Antibody Fv design against an Enterococcus cyclophilin-like fold protein

Target, a cyclophilin-like fold protein from Enterococcus (possibly one domain of it): MIRLRINGTEFHVVLEKNSAVKKLQEILPDTFSMNDLHQNEKYYDLSQKLPTNAQRVGMIEAGDVMLYGNSTLVIFYHSFETSYSYTRIGRIKNEGNLADQLGNGALEVERIH

Starting Fv: VH: QVQLVQSGAELKKPGASVKLSCKASGYDFDNHDISWVKQATGQGLEWIGEINPLSDDTYYNEKFKGRATLTADKSTSTAYMELRSLRSEDSAVYFCAREKYKRGLDIWGTGTTVTVSS VL: DIQMTQSPSSLSASVGDRVTITCKASDHIRGYLAWYQQKPGQAPRLLISGASTLQTGVPSRFSGSGTGKDYTLTISSLQPEDFATYYCQQVKRKPRTFGGGTKVEIK

Structure prediction before any mutation:
Amino acid sequence: MIRLRINGTEFHVVLEKNSAVKKLQEILPDTFSMNDLHQNEKYYDLSQKLPTNAQRVGMIEAGDVMLYGNSTLVIFYHSFETSYSYTRIGRIKNEGNLADQLGNGALEVERIH
Amino acid sequence: QVQLVQSGAELKKPGASVKLSCKASGYDFDNHDISWVKQATGQGLEWIGEINPLSDDTYYNEKFKGRATLTADKSTSTAYMELRSLRSEDSAVYFCAREKYKRGLDIWGTGTTVTVSS
Amino acid sequence: DIQMTQSPSSLSASVGDRVTITCKASDHIRGYLAWYQQKPGQAPRLLISGASTLQTGVPSRFSGSGTGKDYTLTISSLQPEDFATYYCQQVKRKPRTFGGGTKVEIK
Repeated sequence: MIRLRINGTEFHVVLEKNSAVKKLQEILPDTFSMNDLHQNEKYYDLSQKLPTNAQRVGMIEAGDVMLYGNSTLVIFYHSFETSYSYTRIGRIKNEGNLADQLGNGALEVERIH
Repeated sequence: QVQLVQSGAELKKPGASVKLSCKASGYDFDNHDISWVKQATGQGLEWIGEINPLSDDTYYNEKFKGRATLTADKSTSTAYMELRSLRSEDSAVYFCAREKYKRGLDIWGTGTTVTVSS
Repeated sequence: DIQMTQSPSSLSASVGDRVTITCKASDHIRGYLAWYQQKPGQAPRLLISGASTLQTGVPSRFSGSGTGKDYTLTISSLQPEDFATYYCQQVKRKPRTFGGGTKVEIK
């Protein structure tokens, strides 16, 4: 599990068990900025490559955390069908409306140890 | 510097095949999709398809499905497009281009002219 | 497939003019839109991603806007080097689709 603080709110990311997640936990900065991709997803281009197992997912759900390619970390905050392949990283466990909590702009993210 | 270097011009007869190359340099080839785009003389841009070099996953425009084959060689950082059963309407410039995840085609090759004539 | 209708197909303008080009999608694309410039004999150049994000090295006289199905590229004060053909492209879904292009010519 990874704990993130965004806009004063703590989010818990329930992690998959894979080599991408293991490496991600080693290299993810204590603070980083995520850019917004047109009110649908937040992304962060990692400084290092991760091991991958990209698969078609069919349906994205709000809260999904995915790796695109070998270095683009994506947090989705809407649900939709997709033809894209991702390596699954995890899912934000959250009770509220994630779109409202994350907002439309860039995020300043703090990793809580 | 980031660039895509495409193979030279091709002159082909109808019914033949052509295989175009697109060599990437200056960036991590596995980290981005490669799209192929057709432009006939004096015409607009037409998307042919894309390949993910990491997974070899492909997606084709239906118009080209069955005639176009996209491949990638990670060891040489080179993408390929093979177009079979060539017709006169396949005469065009063919571009390869790098896609940044849902952010468009940010680096383009200079294009390869294919001429199909009897 | 998402069709992109671009207008006008051509326009004539003078240096210093404000130029507006529009692109309409057949379905909502939520700002997953790119704008390209192409000069004769050259490959297209990415100007704008995400409907409004200016690419590095692109002059600030270019701007993009829009939401849903309707998107606009604006050149605030046309320069001699801006006479070219402009294309939009939706990047929300596969297959990717381009608009038909807008040729901007010198008046």

The site spans target strands bearing Leu37, Glu41 and Tyr68, and loops bearing His38, Lys49, Arg56, Asn70, Tyr84 and Tyr86. At the start, heavy-chain Tyr101 and Lys102, in CDR-H3, both meet Leu37, Glu41 and Tyr84. Heavy-chain Asp28 pairs with Lys49 and heavy-chain Asp57 with Arg56, while CDR-L1 runs alongside His38 to Glu41.

Residues without a chain label belong to the target, and numbering is sequential along each chain. All structures and effects here are computational, so a prediction, not an experiment, decides each outcome. Each round mutates the best design so far, called the reference.

1. The interaction made by heavy-chain Y101L with light-chain Y32K/G50N is predicted to lose strength against the reference. The variant cannot be placed reliably, so its contacts are unknown. Heavy-chain Tyr101 hydrogen-bonds to Glu41 and Tyr86, and light-chain Tyr32 to Asn40 and Glu41. Removing both tyrosines plausibly costs those bonds, but no single mutation can be blamed.

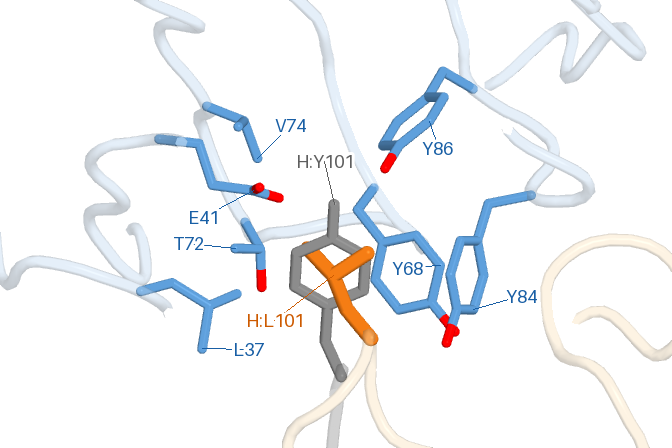
Heavy-chain Y101L, with the old side chain gray, the new one orange, and target residues including Glu41, Tyr68 and Tyr86 blue. In every panel, a dashed line is a polar contact in that particular model; the text goes by what most predictions agree on, which may be fewer bonds.

2. For predicted binding, heavy-chain Y101R/R103L with light-chain R30K is neutral, and the reference stays. Heavy-chain Arg101 keeps contact with Tyr68, Tyr84 and Tyr86 and forms a salt bridge to Glu41. Heavy-chain Leu103 trades Tyr43 and Asp45 for Leu37, while CDR-L1 loses hydrogen bonds to His38, Gln39 and Glu41. Gains and losses may cancel.

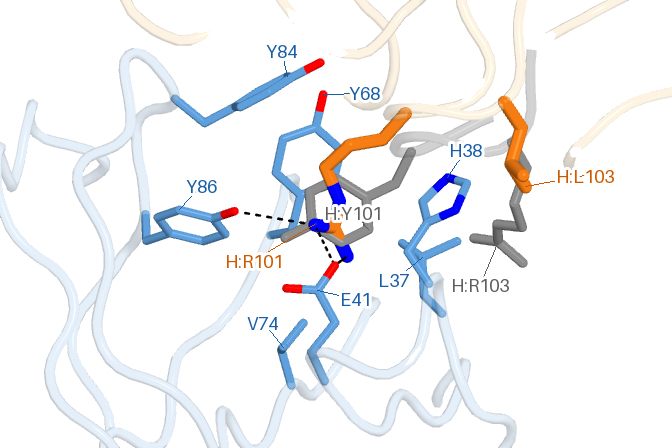
Heavy-chain Y101R/R103L with target Leu37, Glu41, Tyr68 and Tyr84.

3. Per the model, binding after light-chain R30K alone moves neither up nor down. The arginine's hydrogen bond to the Gln39 backbone gives way to a glancing contact with His38, suggesting that this bond contributes little. The mutation is not kept.

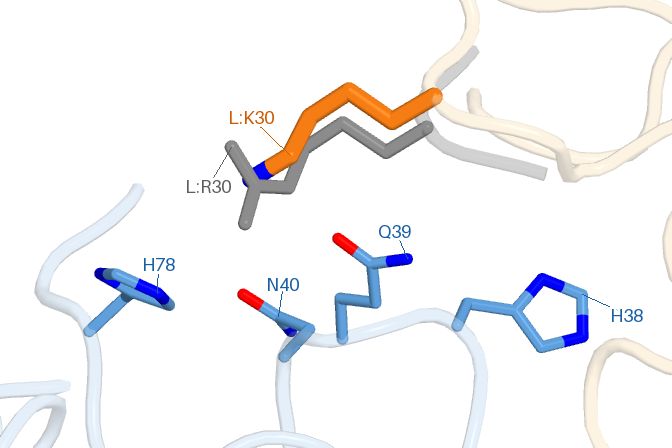
Light-chain R30K with target His38, Gln39 and Asn40.

4. The modelled interaction of the heavy-chain K102P variant gains strength, making it the reference. Proline gives up lysine's salt bridge to Glu41 and rests against Leu37 and Tyr43. The Fv shifts, so that heavy-chain Glu99 bonds to Tyr68 and light-chain Arg30 reaches Asn40 and Phe80. The gain may come from this reseating, since proline restricts a loop's shape.

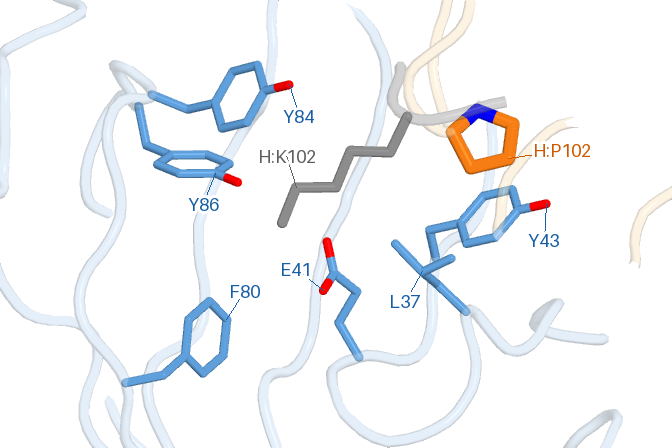
Heavy-chain K102P with target Leu37, Glu41 and Tyr43.

5. As far as predicted binding goes, heavy-chain E99S/Y101W/P102Q is detrimental. Serine drops the glutamate's bond to Tyr68, tryptophan extends the ring contacts to Leu37, Val74, Tyr84 and Tyr86, and glutamine bonds to Glu41. Meanwhile CDR-H1 loses contacts with Asn70. Given how much CDR-H3 gains, the contacts do not readily explain the decline.

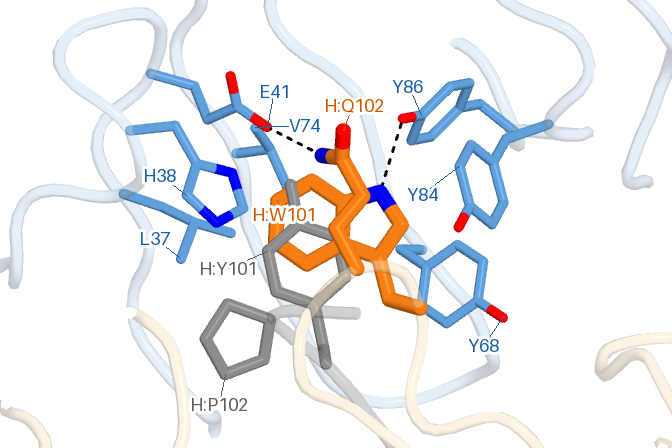
Heavy-chain Y101W/P102Q with target His38, Glu41, Tyr68 and Tyr84.

6. Computed binding after heavy-chain D33H/P102K/R103L moves sharply upward, and this becomes the reference. The pose shifts again. Histidine lies against Tyr84, where aspartate had no stable partner, and the restored lysine pairs with Glu41 and bonds to His38 and Tyr86. Leucine settles on Leu37, whereas the arginine it replaces had moved among Tyr68, Tyr84 and Tyr86, all of which heavy-chain Tyr101 now contacts. A better match of rings and charges is plausible, but the credit belongs to the set.

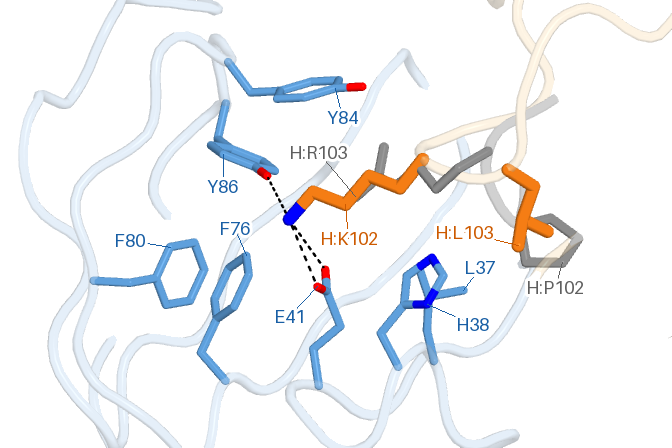
Heavy-chain P102K/R103L with target Leu37, Glu41 and Tyr84, the old binder superposed on the new pose.

7. The heavy-chain L54F/S55F/D57I variant loses a great deal of predicted strength against the reference, and the model finds no dependable placement for it. In the reference, this part of CDR-H2 sets leucine against Thr52 and Gly69 and aspartate against Arg56 and Ser85. Isoleucine cannot supply the salt bridge or hydrogen bond, and two phenyl rings may crowd the loop.

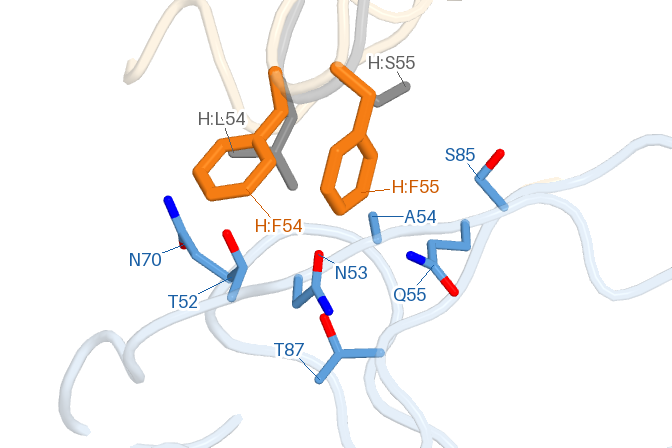
Heavy-chain L54F/S55F with target Thr52, Ala54 and Ser85, the variant superposed on the earlier pose.

8. Heavy-chain H33N/Y101R with light-chain R30K is strongly detrimental to modelled binding. Asparagine only grazes Tyr84, arginine pairs with Glu41 but lacks tyrosine's contact with Leu37, and lysine loses the bonds to the His38 and Gln39 backbone. The latter two mutations are tolerated in round 2, which casts suspicion on losing the histidine, although the background differs.

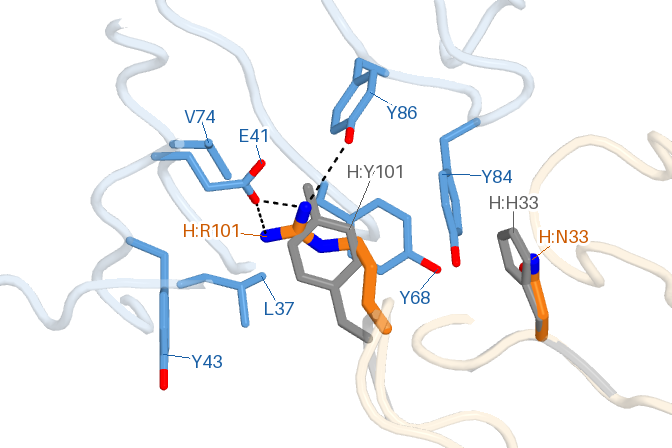
Heavy-chain H33N/Y101R with target Glu41, Tyr68 and Tyr84.

9. Per the model, binding after heavy-chain S55V/D56G with light-chain K94L moves upward, and all three are carried forward. Valine fits against Ala54, which serine only brushed. Neither the aspartate nor the glycine holds a target contact, and leucine gives up lysine's hydrogen bond to Ser83. The small hydrophobic pairing may help, as may a more flexible CDR-H2, but neither is tested alone.

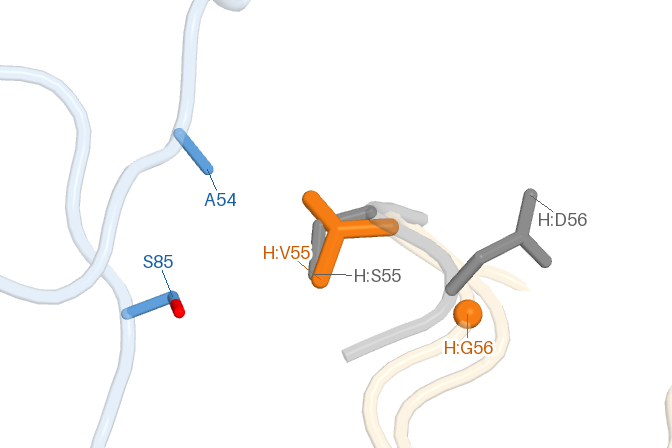
Heavy-chain S55V/D56G with target Ala54 and Ser85.

10. The interaction made by the heavy-chain K102R variant is predicted to weaken. Arginine preserves the Glu41 salt bridge and the backbone bond to His38, but leans on Phe80 instead of Leu37 and Tyr84. Charge alone therefore seems insufficient: lysine's slimmer chain probably fits this space better.

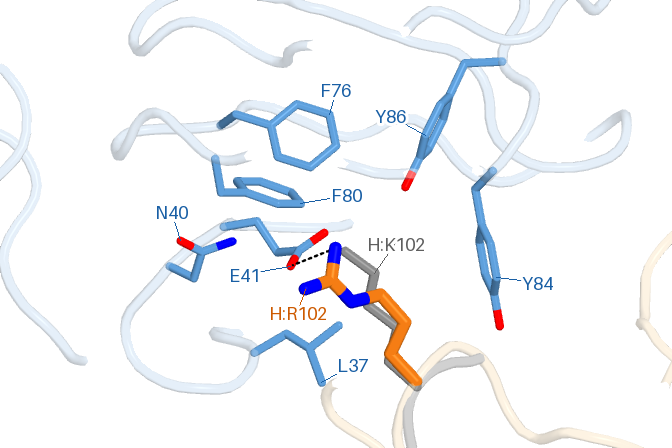
Heavy-chain K102R with target Leu37, Glu41, Phe80 and Tyr84.

11. For computed binding, heavy-chain H33I/L54F/D57N is strongly detrimental. Isoleucine loses histidine's contact with Tyr84, and asparagine loses aspartate's links to Arg56 and Ser85. Phenylalanine exchanges Gly69 for Lys49, Thr52 and Asn70, while heavy-chain Val55 leaves Ala54. The larger ring apparently fails to compensate and may itself displace the loop.

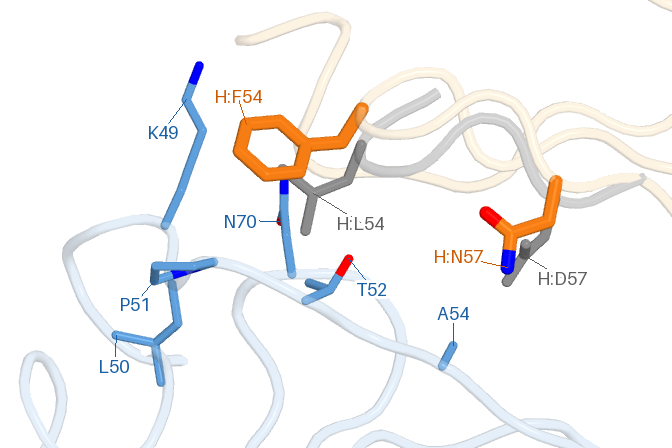
Heavy-chain L54F/D57N with target Lys49, Thr52 and Asn70, the old binder superposed on the new pose.

12. Predicted binding after light-chain R30F stays level, and the reference is unchanged. The bond to the Gln39 backbone disappears and the ring merely skims His38. As in round 3, this side chain looks dispensable.

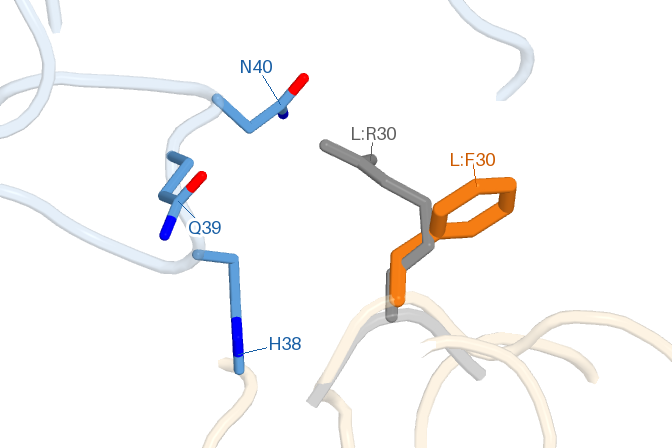
Light-chain R30F with target His38, Gln39 and Asn40.

13. The modelled interaction of heavy-chain D28L/D57W/Y101V loses much of its strength, and no trustworthy pose emerges. The mutations remove the acidic partners of Lys49 and Arg56, along with the ring and hydroxyl that engage Glu41 and the target's tyrosines. Any of these losses could contribute.

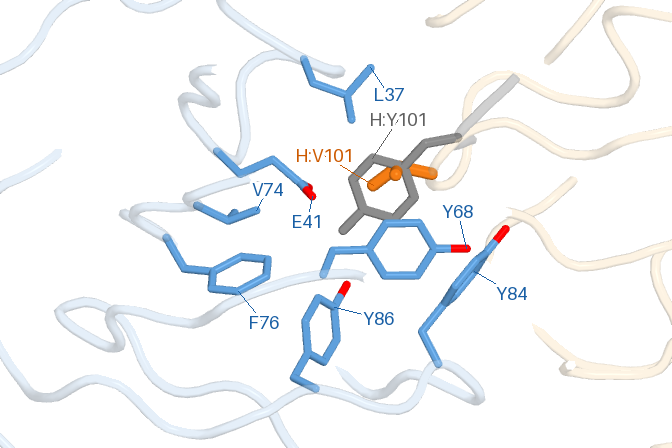
Heavy-chain Y101V with target Leu37, Glu41, Tyr68 and Tyr86.

14. As far as binding the target goes, light-chain Y32Q is predicted to be neutral, and it is not adopted. Glutamine lies against His38 as tyrosine does, so this contact seems not to need an aromatic ring.

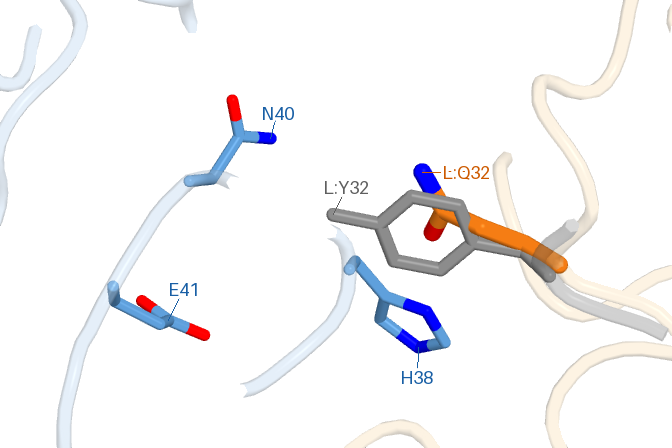
Light-chain Y32Q with target His38, Asn40 and Glu41.

15. Per the model, binding after heavy-chain N31L/N52T with light-chain R30Y moves steeply downward. Leucine replaces hydrogen bonds to Asn70 and Ser71 with packing against Thr52, Gly69 and Asn70. Threonine loses a faint Ser85 contact, and tyrosine loses the Gln39 bond. Unmutated CDR-H2 residues also release Gly69, Ala54 and Ser85, hinting that heavy-chain Asn52 supports that loop, though the new leucine could also be responsible.

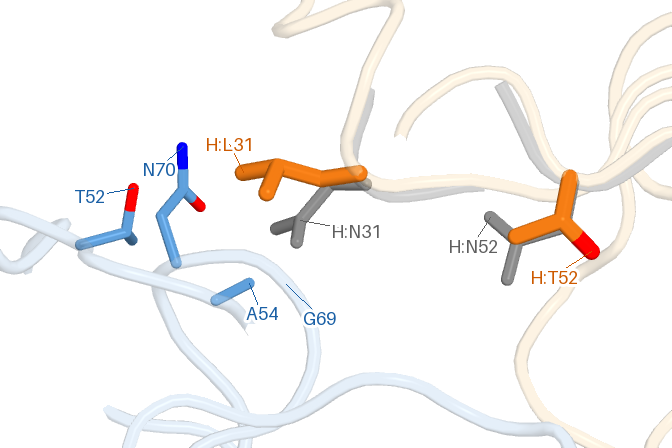
Heavy-chain N31L/N52T with target Thr52, Gly69 and Asn70, the old binder superposed on the new pose.

16. Heavy-chain D28N/N31G with light-chain G50D keeps the predicted strength of the reference, without replacing it. The new asparagine retains the Asn70 bond and touches Lys49 without a salt bridge. Glycine forfeits the bonds to Asn70 and Ser71, the light-chain position stays marginal to His38, and heavy-chain His33 gains contact with Tyr68. The lost CDR-H1 interactions appear minor or compensated.

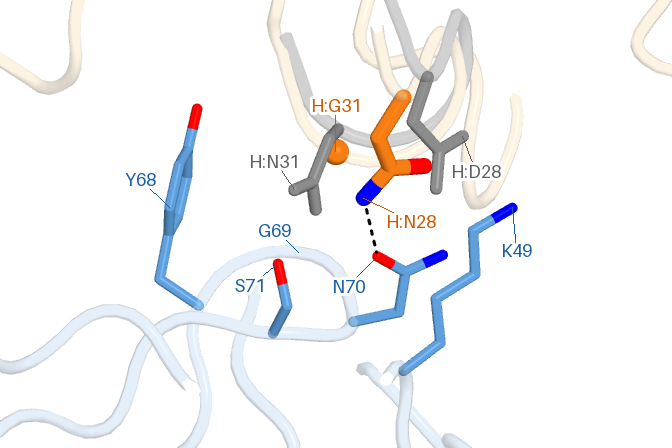
Heavy-chain D28N/N31G with target Lys49, Asn70 and Ser71.

The best design comes from round 9. It carries heavy-chain D33H/S55V/D56G/R103L and light-chain K94L, has a confidently modelled interface, and is predicted to bind far better than the start.

Final Fv: VH: QVQLVQSGAELKKPGASVKLSCKASGYDFDNHHISWVKQATGQGLEWIGEINPLVGDTYYNEKFKGRATLTADKSTSTAYMELRSLRSEDSAVYFCAREKYKLGLDIWGTGTTVTVSS VL: DIQMTQSPSSLSASVGDRVTITCKASDHIRGYLAWYQQKPGQAPRLLISGASTLQTGVPSRFSGSGTGKDYTLTISSLQPEDFATYYCQQVKRLPRTFGGGTKVEIK

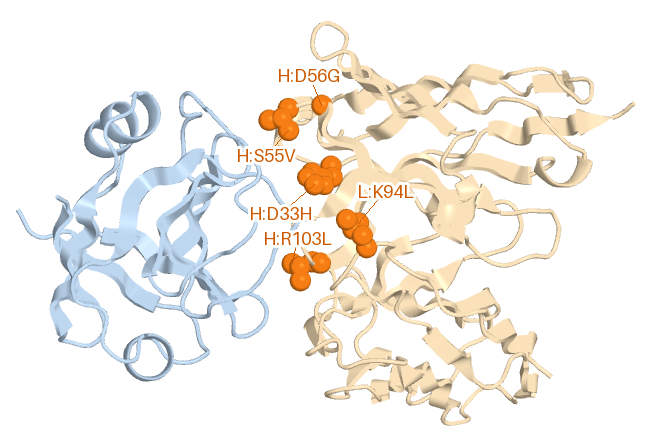
The final complex, with the target pale blue, the binder pale orange and side chains that differ from the start as orange spheres.

Against this target, the predictions favor an interface carried by the heavy chain and centred on Leu37, Glu41, Tyr68, Tyr84 and Tyr86. Heavy-chain Tyr101 offers that patch a ring and a hydroxyl, and heavy-chain Lys102 a slender, positively charged partner for Glu41. Heavy-chain His33 against Tyr84 and heavy-chain Leu103 against Leu37 are favored in combination with that lysine. In CDR-H2, the preferred pattern is an acid at heavy-chain position 57 for Arg56, with modest aliphatic side chains at heavy-chain positions 54 and 55.

Light-chain positions 30 and 32 tolerate the single substitutions tried, and the salt bridge to Lys49 appears optional. The predictions disfavor arginine in place of heavy-chain Lys102. On the weaker evidence of combined mutations, they also disfavor leucine, valine or tryptophan at heavy-chain position 101, bulky aromatics in CDR-H2, heavy-chain N31L/N52T, and giving up heavy-chain His33 or Asp57.